# Fitting a minibinder to a DUF4254 protein

A lone cysteine sits among the arginines and glutamates of a mostly helical site on this target, a DUF4254 domain-containing protein from Actinomycetota. Here, a 63-residue minibinder was changed step by step against that site, each variant being compared with the current lead, the best design up to that point. All structures and outcomes reflect computer predictions, not experiments.

Target: MIDIVDLHRRCLLGSAEAQLWSEHCASDARSNEPGPGQRFAIVATHALDNVTALWQSRLPSIPHDDSASVVPRDRTHVGEYLNTLRAEVTELENATDPDVDPSTKRMCRRIACEVDLLLEEASRLRVDL

Starting binder: SEEEEIEKRLPQRLKEVYRWILDKVEENGGEVTDEIKDEGSKLKTKANKEYDKEIEEYDKKVS

A model of the two together, with the target as the first chain:
């Protein structure tokens, strides 16, 4: 069973990181020439906006203190972020009791779905992650 | 189970949305317009709402 304070922190950090990488992908989509990299960036922007919203969807129901800020972790590439995110939502899903907190477990599945779709699209487009 | 079927449909719906977005960008010569972004967002919202409705109905059955 995951600690509720840790869940709140994970949702804040997850949302902040997804928003940051969505902004990076949106910038790439605008600046890249037509091609597989731009196409991936377009899909990733939409998927990561959804991930941002998914992390945020759990926040209103979680008791919290005034933890003010989280800082996205320093990463150099979207692939590293996606692989880390995928591992972290699997860990959180496995630590979540579906009878106690089905909402968190479903959130993890939906985030994993978005990441898996992005990894599949990168493979289809032959984009190096 | 019914929940597993609901969970399987969401990736399929999202994949169709992302494919639609990419097809429209290609038809537009690689240019992403506000119109494509807005319609893509509407399609994504619809897919998410369909999932939410299916889950809500499932939860009522099992409660």

The binder began with two helices against the site. Its first ran from the target's R106, past that cysteine, C113, to I42. Its second returned by way of the target's H46, N50 and R110.

## Step 1: K15H, K44Y, N48D

Together, these changes sharply weakened predicted binding. On the binder's first helix, H15 lost the lysine's salt bridge to target E120. On the second, Y44 traded a hydrogen bond to the target's H46 backbone for one to E114, while D48 formed a salt bridge with R110 but let go of N50. The new contacts apparently could not replace the old.

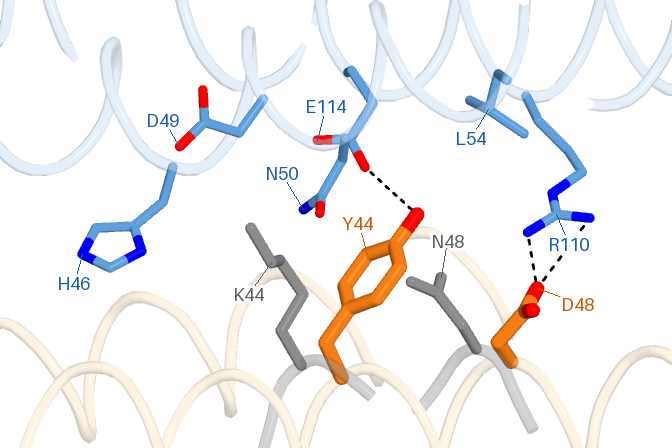
K44Y and N48D near target H46, N50, R110 and E114, with old side chains in gray, new ones in orange and target residues in blue. Dashes in these pictures mark polar contacts in a single prediction; only those that persist from model to model count as bonds in the text.

## Step 2: I21S, Y58D, D59N

This trio yielded a far looser binder in the prediction. Originally, I21 rested against target H46, Y58 grazed R106, and D59 paired with R106's positive charge. The variant could not be placed reliably on the target, so its contacts offered no explanation.

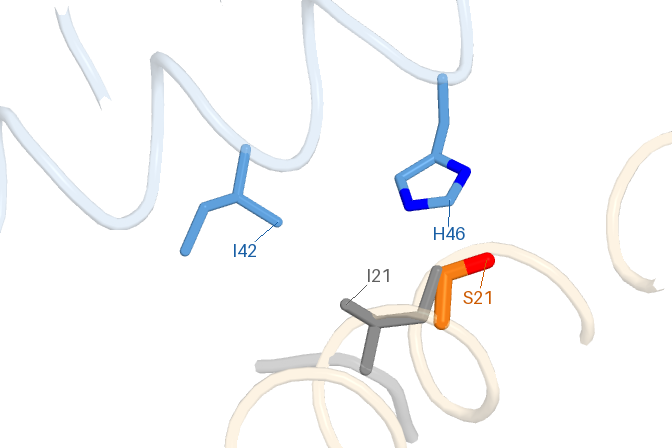
I21S, shown with target I42 and H46.

## Step 3: N48Y, Y58K, D59E

For predicted binding, this second-helix set was a large setback. E59 kept the salt bridge to target R106, and K58 found no stable partner. Y48 reached the target's L54 and E114 but gave up asparagine's hydrogen bonds to N50 and R110, one plausible cause.

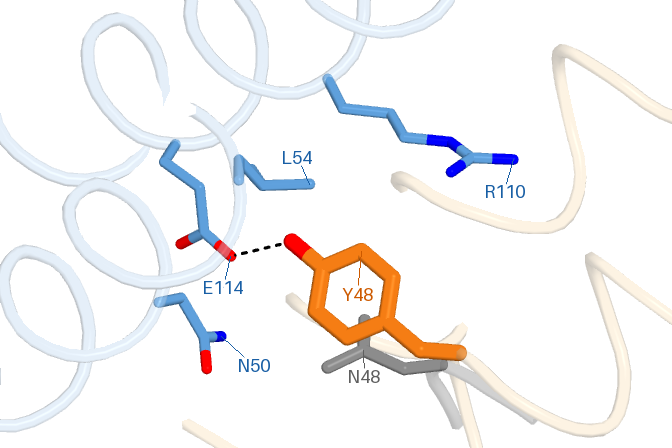
N48Y among target N50, L54, R110 and E114.

## Step 4: K37F

With K37F, predicted affinity increased. The lysine, early in the second helix, had only brushed target H46. Phenylalanine settled against A29, R30, T45 and H46, and binder D34 gained a salt bridge to R30. The flat, nonpolar ring probably covered surface that the flexible lysine had left exposed. This variant became the current lead.

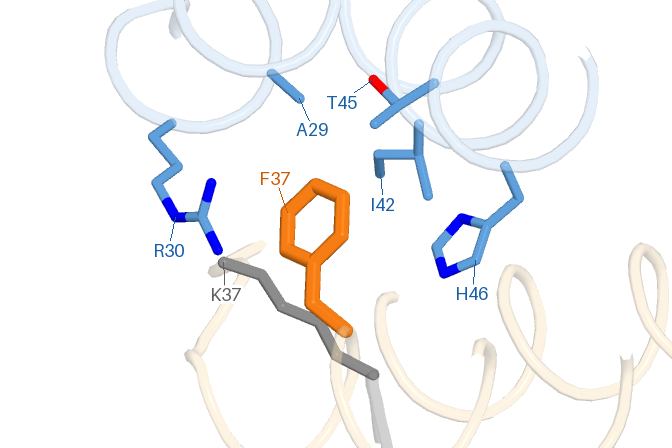
K37F beside target A29, R30, T45 and H46.

## Step 5: Y18W

Y18W greatly weakened modelled binding. From the first helix, tyrosine had touched target V43 and A47 while hydrogen-bonding to E114. Tryptophan kept V43 and reached L117, L118 and E121, but lost A47 and the hydrogen bond. Extra bulk seemed a poor substitute for a well-placed hydroxyl.

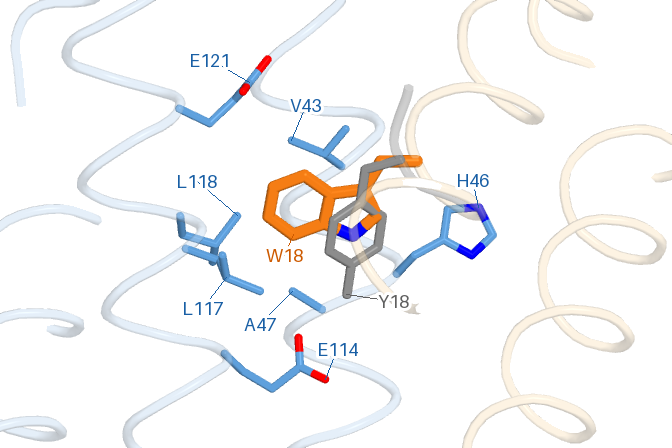
Y18W with target V43, A47, E114 and L117.

## Step 6: F37E, K44H, I55E

These second-helix changes yielded a looser predicted binder than the current lead. E37 replaced the ring's broad contact with a salt bridge to target R30. H44 hydrogen-bonded to E114 instead of the H46 backbone, and E55 lost isoleucine's contact with R106. Giving up nonpolar packing may have contributed.

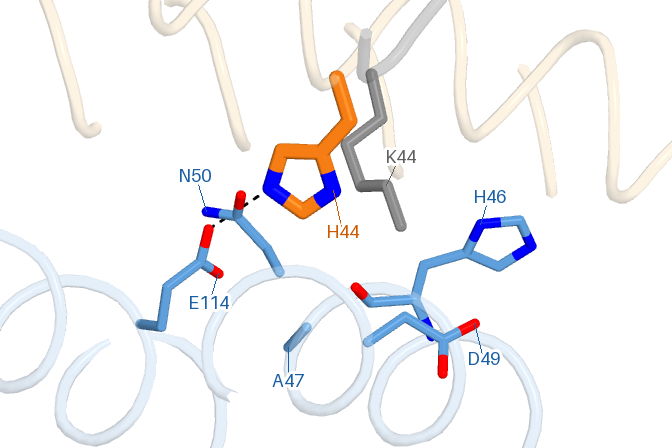
K44H near target H46, N50 and E114.

## Step 7: E3K

In terms of computed binding, E3K was a major retreat. Near the start of the first helix, glutamate had formed a salt bridge with target R106. Lysine made no lasting contact, as might be expected of a positive side chain facing an arginine.

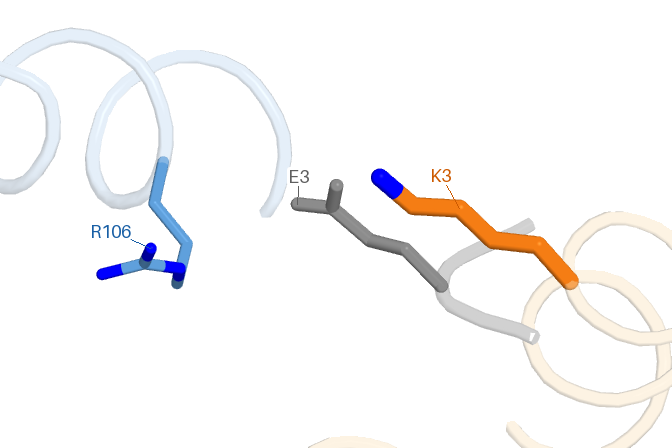
E3K and target R106.

## Step 8: F37Y, S41G, N48L

As a result of these changes, expected affinity fell steeply. Y37 kept target T45 and H46 but shifted from A29 and R30 toward I42. G41, like the serine, only skimmed H46. L48 could not reproduce asparagine's hydrogen bonds to N50 and R110. Glycine may also have destabilized the second helix, though no change was isolated.

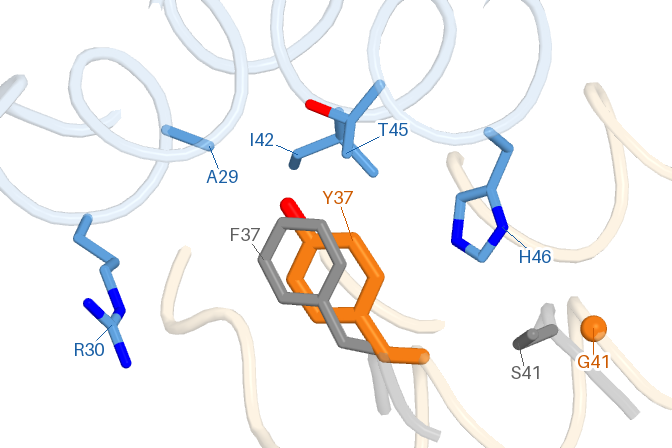
F37Y and S41G around target I42, T45 and H46.

## Step 9: E3R

E3R severely weakened predicted binding. Where glutamate had attracted target R106, arginine put a like charge beside it, and binder D59 lost its own salt bridge to R106. As with lysine, reversing the charge probably did the damage.

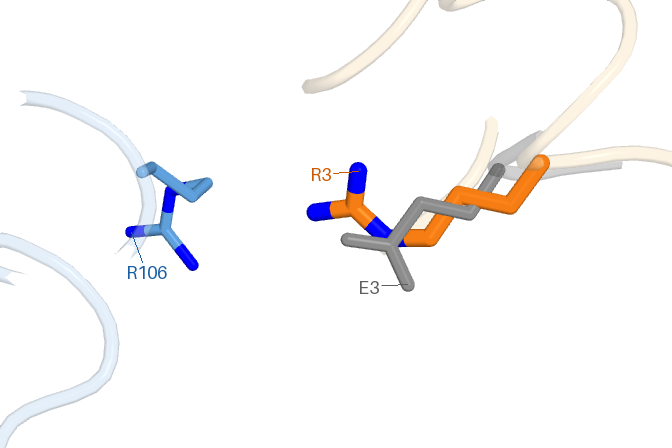
E3R facing target R106.

## Step 10: Y18V, S41R, N48L

The result was a much looser modelled binder. R41 gained a salt bridge with target D49. However, the small V18 retained only V43, losing A47 and the hydrogen bond to E114, and L48 touched N50 without hydrogen-bonding. These losses plausibly outweighed the new charge pair.

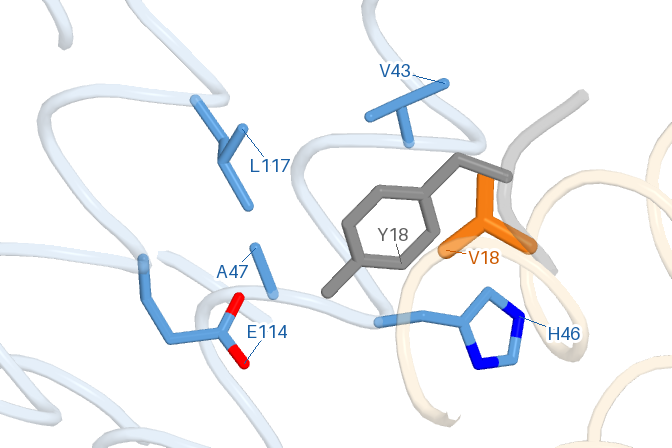
Y18V with target V43, A47 and E114.

## Step 11: S41E

For predicted binding, S41E was neither a gain nor a loss. Serine had scarcely met target H46, and glutamate sat near the similarly charged D49 without an evident penalty. Perhaps this peripheral position left it room to avoid the repulsion. The current lead kept its serine.

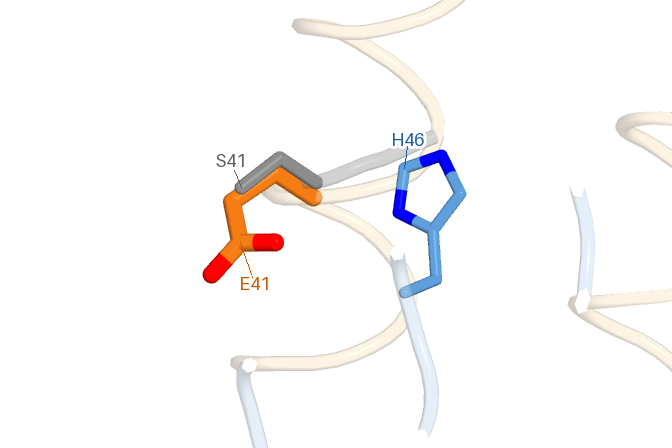
S41E near target H46.

## Step 12: I21T

With I21T, computed affinity rose. On the first helix, isoleucine had simply leaned against target H46. Threonine kept that contact, added a hydrogen bond to the histidine and touched I42. Its pairing of a hydroxyl with a methyl group may have suited this partly polar spot. The change joined F37 in the current lead.

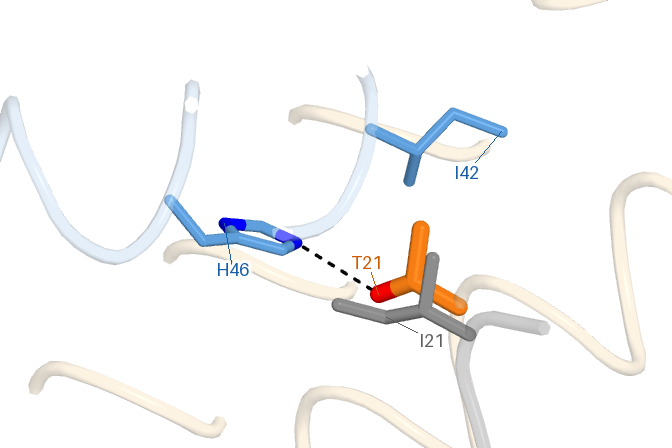
I21T beside target I42 and H46.

## Step 13: P11R, K24Q, D52E

This combination improved predicted binding, and all three changes were carried forward. Proline had touched target C113; R11 did too, while extending along L117 to a salt bridge with E120. Q24, like the lysine, had no steady partner, and E52 preserved aspartate's salt bridge to R110.

Arginine's reach, or removing a proline from the first helix, could explain the gain, but neither was tested alone. Binder T21 also lost its I42 contact and its hydrogen bond to H46, so that bond was apparently dispensable.

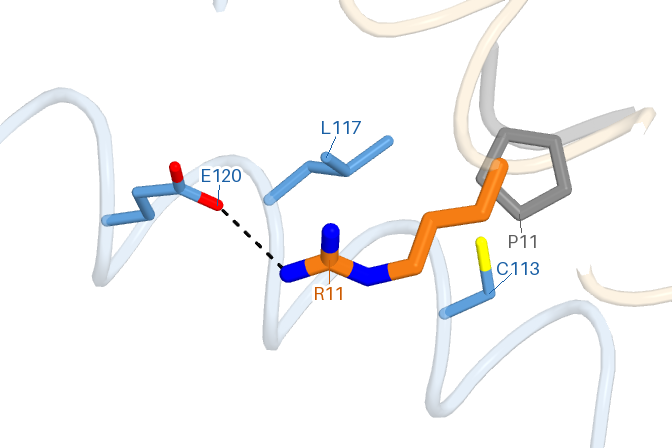
P11R with target C113, L117 and E120.

## Step 14: N48D

N48D yielded a looser predicted binder. Aspartate kept the hydrogen bond to target N50 and formed a salt bridge with R110, but it also brought negative charge close to E114. Elsewhere, binder K15 and R19 lost their salt bridges to E120 and E121. Neutral asparagine seemed better suited to a spot between opposite charges.

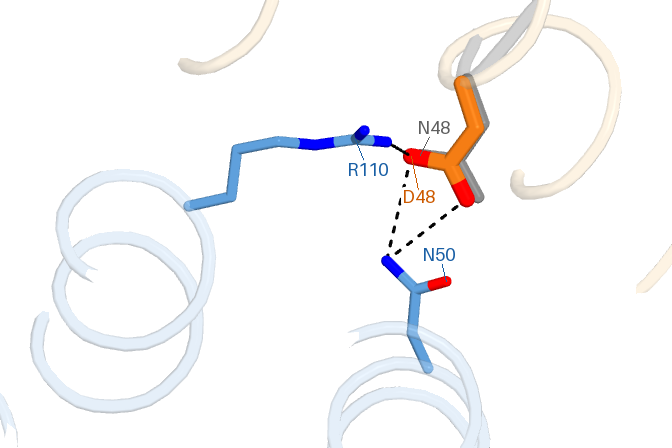
N48D beside target N50 and R110.

## Step 15: E3M

In modelled binding, E3M fell behind the current lead. Glutamate by now formed salt bridges with target R106 and R109, whereas methionine only grazed R106. Even an uncharged replacement hurt, suggesting that the acid itself was useful.

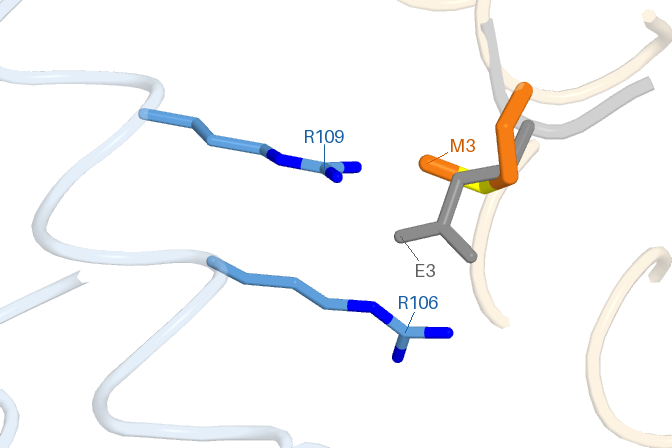
E3M near target R106 and R109.

## Step 16: E3I, N48K, D59S

With these changes, predicted affinity dropped sharply. I3 and S59 lost the acids' salt bridges to target R106, and I3 also lost R109. K48 gave up the hydrogen bonds to N50 and R110 and hardly touched the arginine. Stripping away partners for this positive patch was a likely cause.

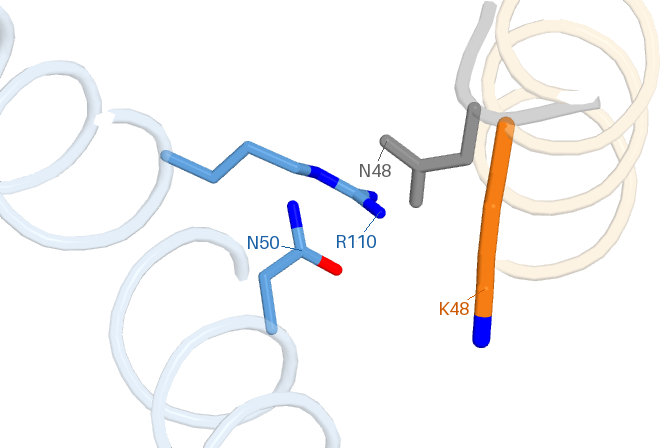
N48K with target N50 and R110.

## What this target wants

The best design came from step 13 and carried P11R, I21T, K24Q, K37F and D52E. Its interface was confidently modelled, and its predicted binding was far better than the starting binder's.

Final binder: SEEEEIEKRLRQRLKEVYRWTLDQVEENGGEVTDEIFDEGSKLKTKANKEYEKEIEEYDKKVS

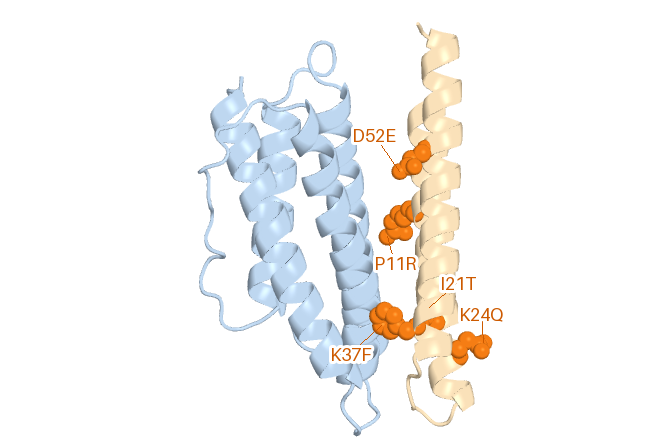
The final complex, with the target in pale blue, the binder in pale orange and side chains that differ from the start as orange spheres.

The predictions favor acids facing the target's R106, R109 and R110. Binder E3 had the clearest support, accompanied by E7, E52 and D59. Opposite the target's E120 and E121, the best design used long, positive side chains at 11, 15 and 19.

In the middle, the predictions favor precise hydrogen bonding: tyrosine at 18 for target E114, and neutral asparagine at 48 for N50 and R110. Binder K44 reached the target's H46 backbone, though it was never changed alone.

Around the target's I42, T45 and H46, they favor phenylalanine at 37 and threonine at 21. Binder L14, L22, V25 and V32 supplied further nonpolar contact with target L117, V43 and I42, but went untested.

They disfavor a positive or nonpolar residue at 3, tryptophan at 18 and an acid at 48, even when the replacement brings new contacts of its own.